User: My target is an N-acetyltransferase domain-containing protein from Actinomycetes: MADVTVQDDPAQSRYDALLGGGLAGFAAYRLQPDAVVFTHTEVDPAFEGQGIGGALARGALDDVRARGLAVVPLCPFIRAWIERHPDYADLVRS

My starting nanobody is: QVQLVESGGGLVQVGGSLRLSCVVSGSISDDYLIGWYRQAPGKRREMVADIYLDSDTNYAGSVKGRFTISRDNAKKTSYLQMNNVKPEDTGVYYCRLLSIYDYWGQGTQVTVSS

In silico complex, binder last:
Amino acid sequence: MADVTVQDDPAQSRYDALLGGGLAGFAAYRLQPDAVVFTHTEVDPAFEGQGIGGALARGALDDVRARGLAVVPLCPFIRAWIERHPDYADLVRS
Amino acid sequence: QVQLVESGGGLVQVGGSLRLSCVVSGSISDDYLIGWYRQAPGKRREMVADIYLDSDTNYAGSVKGRFTISRDNAKKTSYLQMNNVKPEDTGVYYCRLLSIYDYWGQGTQVTVSS
Repeated sequence: MADVTVQDDPAQSRYDALLGGGLAGFAAYRLQPDAVVFTHTEVDPAFEGQGIGGALARGALDDVRARGLAVVPLCPFIRAWIERHPDYADLVRS
Repeated sequence: QVQLVESGGGLVQVGGSLRLSCVVSGSISDDYLIGWYRQAPGKRREMVADIYLDSDTNYAGSVKGRFTISRDNAKKTSYLQMNNVKPEDTGVYYCRLLSIYDYWGQGTQVTVSS
């Protein structure tokens, strides 16, 4: 499995996935005082099939948890990811 | 433009087997979840199974041990192997692809007869 680094890019309001020094994808968000609203996830076609989407979901959700924030998953991929991985269900703002 | 085309539905007797296929056409620029949902008359559409990256599978409790989801990325095809089918498995089965967008197929009818 390729090593994917996921990091917050607040200047662009997204989490970036880096592979081999290149931007492989991102998960865009809007900030609220107590929550991160995930709106849109993209993976570069050149990196398709390498698990970039899953790495983004895991990395972004873990970071949001570490910050003590909630999640509003408007992005269909991240919403489905949370449904499959109930350990993240507690982050969803009700 | 992404299109999902299901096939393999039909009439099957209780205890029998049926294999559904979902072919993805068009360009997909993202990693994606692909799965199967079903809807019986008068009921809500429910998840049956989904798969991420060839081997990361998830199943509804009602189908565990009887149904198997797989995918062939070279053929851009997902399969749902339905074994030991029951009357409650009757319904329209939809292929769903979750990426940046949420795509649905048109559905294929599965009817389980006694």

How does it sit?

Advisor: Numbering each chain sequentially, the binder's CDR1 and CDR2 meet the target's glycine-rich stretch from Gly49 to Gly54 and the helix bearing Phe77, Trp81 and Arg84. CDR3 touches target His40 and Pro76. All structures and binding effects here are computed predictions, not measurements.

User: Binder Asp50 forms a salt bridge with target Arg84. Should Asp50Glu go into affinity maturation?

Advisor: No; it is predicted to undermine binding severely. No reliable complex emerges. The charge is unchanged, so the extra length may be the problem.

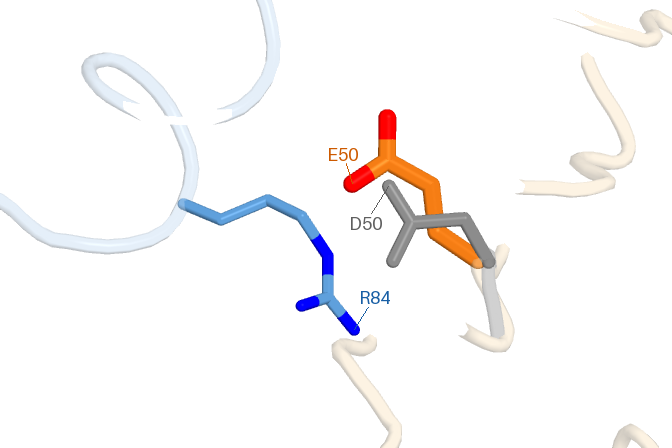
Asp50Glu overlaid on the reference pose near target Arg84, with the old side chain gray, the new orange and the target blue. The close-ups each come from a single predicted structure, whose polar contacts are dashed; only those that persist from model to model count as bonds in the text.

User: Binder Ser29 rests against target Pro45. How do you rate Ser29Asp for affinity?

Advisor: Strongly negative, most likely. The model cannot place the binder confidently. Nearby target Asp44 and Glu48 might repel another acid.

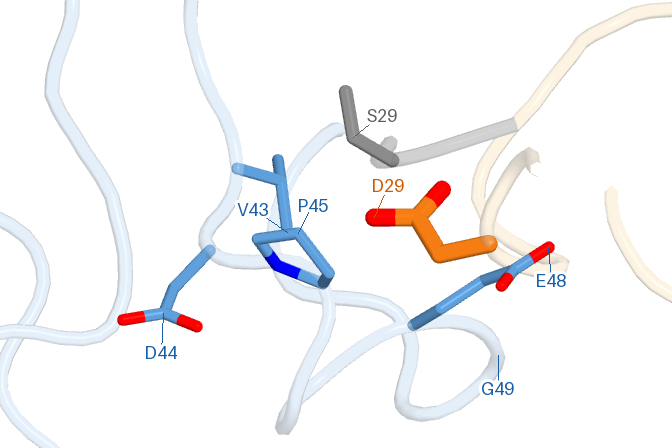
Ser29Asp overlaid on the reference pose near target Asp44, Pro45 and Glu48.

User: Binder Leu98 lies against target Pro76. What happens with Leu98Ala?

Advisor: Predicted binding improves, making this candidate the reference. Alanine only grazes target Pro76, Phe77 and Ala80, and binder Asp31 loses its hydrogen bond to target Gly49. However, binder Asn58 now meets target Arg84, and binder Arg96 pairs with target Glu83. Less bulk may let the helix settle closer.

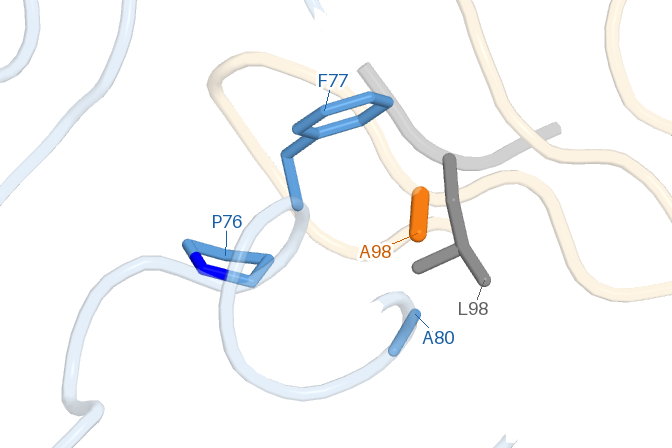
Leu98Ala beside target Pro76, Phe77 and Ala80.

User: Binder Asp30 now sits near target Glu48, and binder Ile100 against target Glu42. How does Asp30Ser + Ile100Gln affect the bound state?

Advisor: The modelled complex is stabilised, and this becomes the reference. Ser30 hydrogen-bonds through its backbone to target Glu48, while Gln100 brushes target Thr41, Glu42 and Pro76. Relief of charge repulsion is plausible, though either substitution could be responsible.

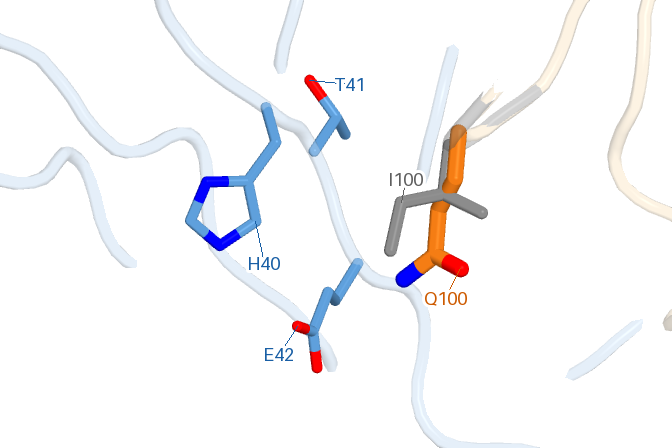
Ile100Gln beside target His40, Thr41 and Glu42.

User: Binder Leu53 covers target Gly49 and Gly51; binder Arg96 pairs with target Glu83 but lies near target Arg79. If I introduce Leu53Val + Arg96Phe, does binding go down?

Advisor: Yes, the prediction drops sharply, with no dependable pose. Valine has less reach and phenylalanine cannot form the salt bridge; either could matter.

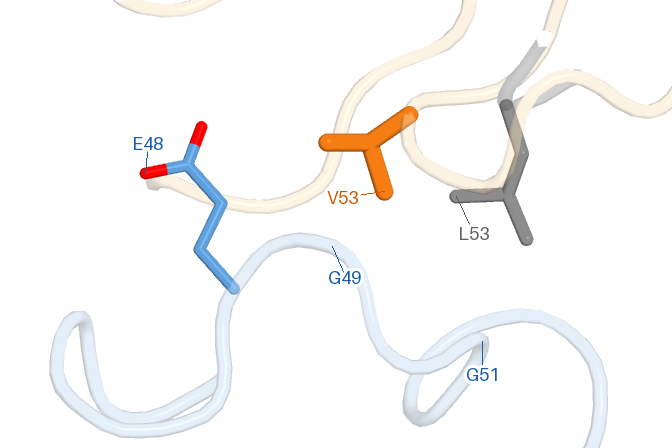
Leu53Val near target Glu48, Gly49 and Gly51.

User: Binder Tyr32 skims target Phe77, and binder Asn58 contacts target Arg84. Is Tyr32Asp + Asn58Gly worth including?

Advisor: No; it seems to weaken predicted binding. Asp32 makes no lasting contact and Gly58 hardly reaches target Arg84, so lost packing at either site may explain it.

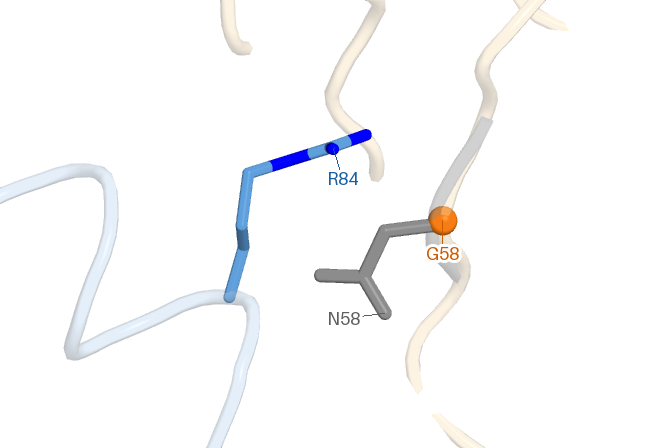
Asn58Gly beside target Arg84.

User: Binder Tyr52 nestles against target Gly51, Gly54, Phe77 and Trp81, hydrogen-bonding to the backbone at Gly53 and Gly54. Binder Gln100 lightly touches target Thr41, Glu42 and Pro76. How do you rate Tyr52His + Gln100Tyr?

Advisor: Very negative for predicted affinity. The binder finds no convincing position. Histidine probably cannot match tyrosine's reach, although added bulk at 100 may contribute.

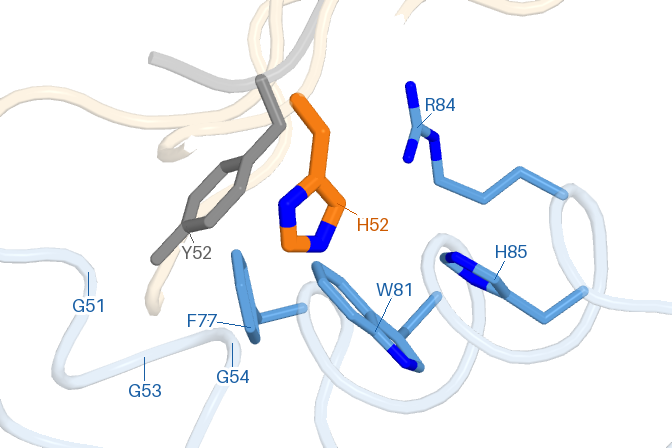
Tyr52His overlaid on the reference pose near target Gly54, Phe77 and Trp81.

User: Binder Asp31 touches target Val43 and hydrogen-bonds to the target backbone at Ile52 and Gly53. Binder Leu33 contacts target Phe77, Ala80, Trp81 and Arg84. What happens with Asp31Asn + Leu33Val?

Advisor: Predicted binding deteriorates greatly, leaving the pose uncertain. Aspartate suits the exposed backbone NH groups at a helix's start, and asparagine may serve less well. Valine may also underfill its patch.

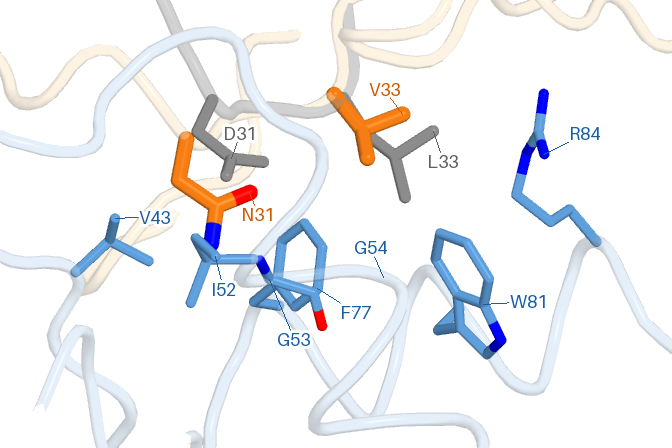
Asp31Asn + Leu33Val overlaid on the reference pose near target Ile52, Gly53, Phe77 and Trp81.

User: With binder Asp31 on that backbone and binder Arg96 paired with target Glu83, what is the impact of Asp31His + Arg96Ile?

Advisor: The modelled bound state is heavily destabilised, with no trustworthy arrangement. Both charged interactions are presumably lost, and their effects cannot be separated.

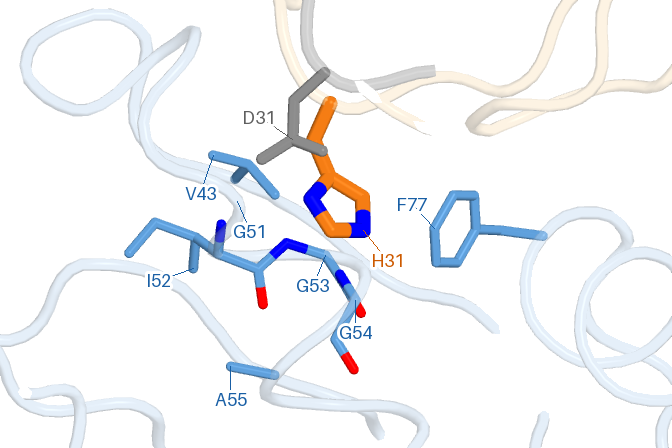
Asp31His overlaid on the reference pose near target Val43, Ile52 and Gly53.

User: Binder Tyr101 just grazes target Pro76. Does binding go down with Tyr101Trp?

Advisor: No, the prediction holds roughly steady, and the reference stays. Tryptophan touches target Pro76 just as lightly, suggesting a peripheral position, although binder Leu33 loses contact with target Phe77 and Trp81.

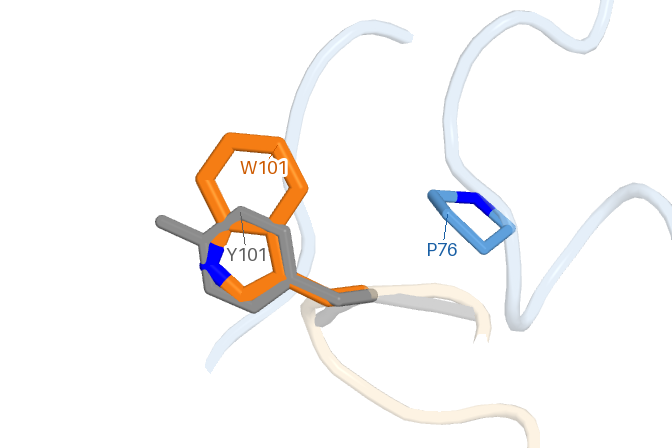
Tyr101Trp beside target Pro76.

User: Binder Tyr52 and Leu53 together cover the target's glycine-rich stretch. Should Tyr52Asp + Leu53Tyr go forward?

Advisor: No; expected binding suffers badly, and no clear pose forms. A ring at 53 apparently cannot replace the one at 52, and may itself crowd the target.

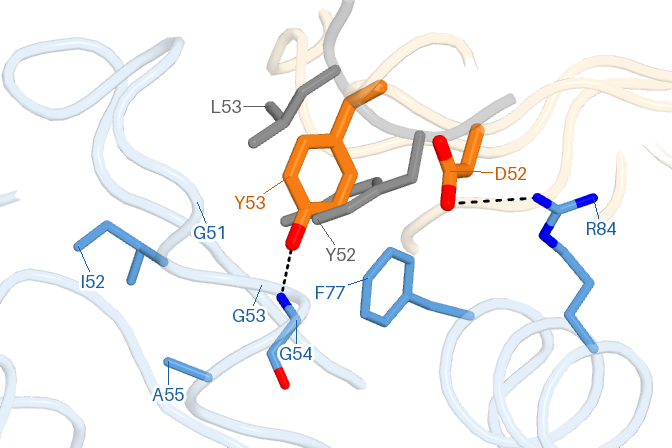
Tyr52Asp + Leu53Tyr near target Gly51, Gly54 and Phe77.

User: Binder Leu33 sits against target Phe77, Ala80, Trp81 and Arg84. How do you rate Leu33Ile?

Advisor: Positive for predicted affinity; it becomes the reference. Isoleucine keeps the same partners. Binder Ser30 gains a hydrogen bond to target Val43's backbone, while binder Asp31 trades its bond to target Ile52 for packing against target Gly53 and Phe77. The different branching may seat CDR1 better.

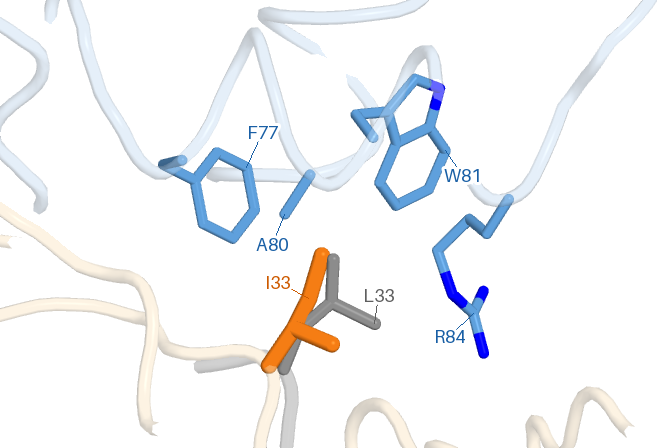
Leu33Ile beside target Phe77, Ala80, Trp81 and Arg84.

User: Binder Tyr52 now hydrogen-bonds to target Gly54's backbone and leans on target Phe77 and Trp81. What happens with Tyr52Phe?

Advisor: Predicted binding deteriorates drastically, without a credible pose. Only the hydroxyl is removed, which suggests that its hydrogen bond is crucial.

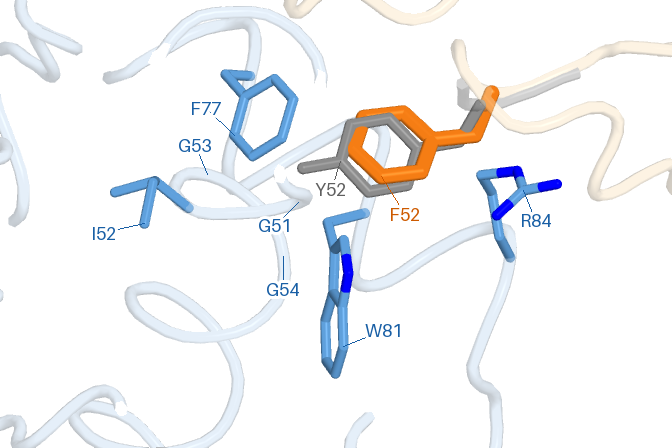
Tyr52Phe near target Gly54, Phe77 and Trp81.

User: Binder Ser30 bonds to target Val43's backbone, and binder Gln100 now rests on target His40. How would you characterise Ser30Asp + Gln100Glu?

Advisor: The computed complex is destabilised. Asp30 holds no steady contact, and Glu100 touches target His40 and the like-charged Glu42. Binder Asp31 regains target Ile52 but loses its packing on target Gly53 and Phe77. This acidic edge probably disfavors added negative charge.

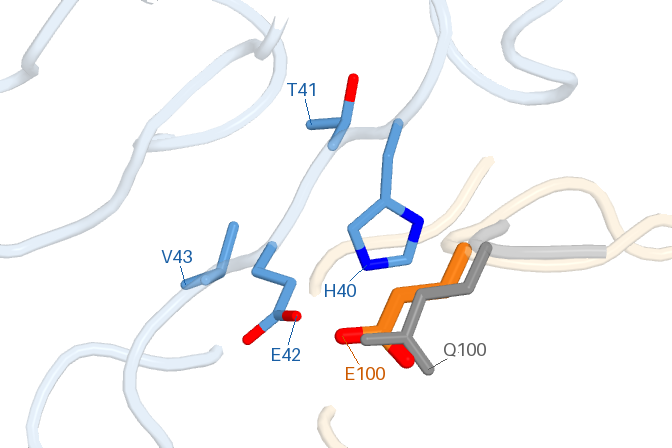
Gln100Glu beside target His40 and Glu42.

User: Binder Ser30 and Asp31 bond to the target backbone at Val43 and Gly53, respectively. Does Ser30Trp + Asp31Thr lower binding?

Advisor: Yes, steeply in the prediction, with no settled placement. Tryptophan may be too bulky, or threonine a poor stand-in for the carboxylate.

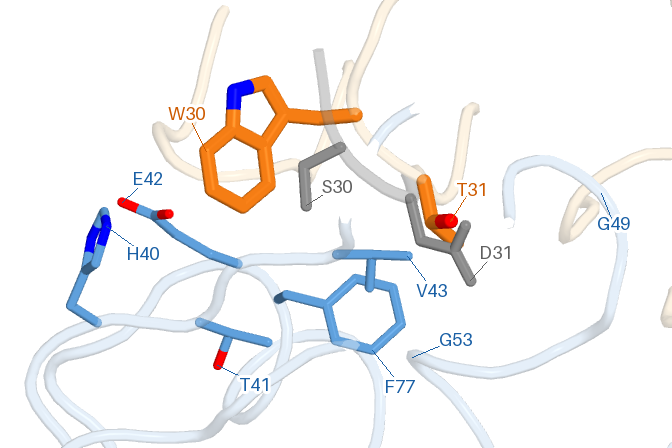
Ser30Trp + Asp31Thr overlaid on the reference pose near target Val43, Gly53 and Phe77.

User: Binder Ser99 shares a backbone-to-backbone hydrogen bond with target Phe77. Should Ser99Met be included?

Advisor: No; predicted binding is much weaker. That bond survives and methionine reaches target Val43. Binder Asp31 gains bonds to target Gly49 and Ile52 but loses its packing on target Gly53 and Phe77, and binder Ser30 releases target Val43. The longer side chain may displace CDR1.

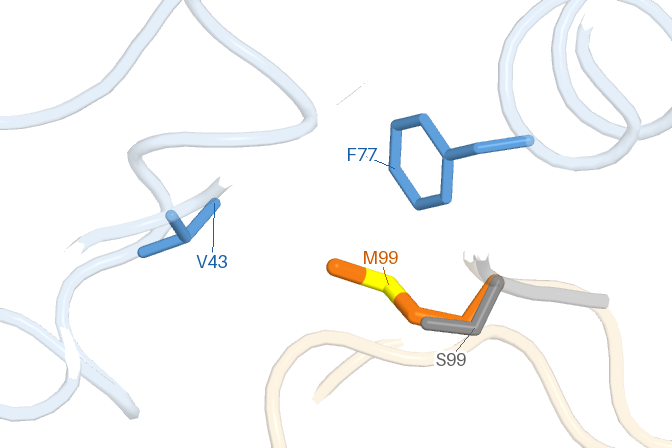
Ser99Met beside target Val43 and Phe77.

User: Binder Asp50 still pairs with target Arg84. How do you rate Asp50Asn?

Advisor: Strongly negative, most likely, as no confident complex appears. Asparagine keeps the size but loses the charge. Taken with the glutamate result, this suggests both matter.

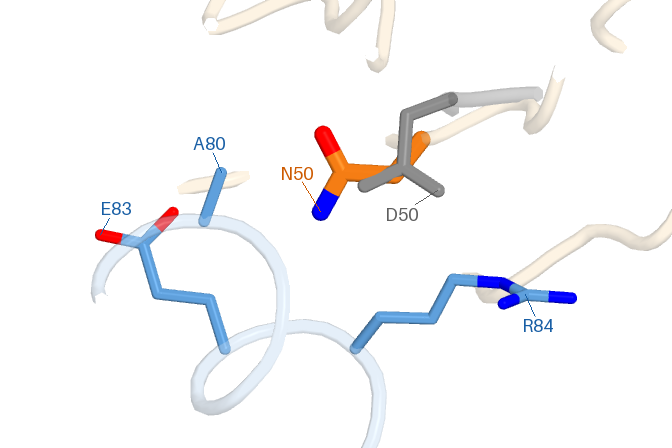
Asp50Asn near target Ala80, Glu83 and Arg84.

User: Which design comes out best?

Advisor: The one carrying Asp30Ser + Leu33Ile + Leu98Ala + Ile100Gln, predicted to bind far better than the start, with a confidently modelled interface: QVQLVESGGGLVQVGGSLRLSCVVSGSISSDYIIGWYRQAPGKRREMVADIYLDSDTNYAGSVKGRFTISRDNAKKTSYLQMNNVKPEDTGVYYCRLASQYDYWGQGTQVTVSS

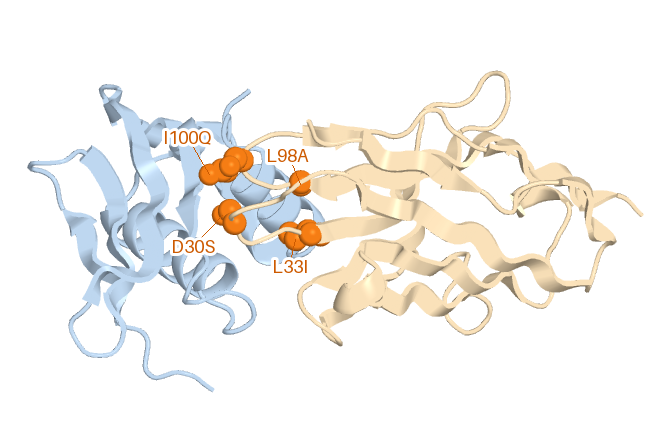
The whole final complex, with the target pale blue, the binder pale orange and side chains that differ from the start as orange spheres.

User: What does this target want from a binder?

Advisor: The predictions favor a short acid at binder position 50 facing target Arg84, and tyrosine at 52, with its hydroxyl on the target's glycine-rich backbone. They prefer isoleucine to leucine at 33, against the target helix, and small residues at 98 and 99, beside target Pro76 and Phe77.

Neutral, polar Ser30 and Gln100 suit the target's acidic edge, though they change only together. Binder Asp31 on the target backbone, Leu53 over its glycines and Arg96 opposite its Glu83 look worth keeping, but none is varied alone. Binder Asp56 also pairs with target Arg84 and remains untested.

The predictions argue against acids at 29, 30 and 100, bulk at 98 and 99, and even conservative changes to Asp50 or Tyr52.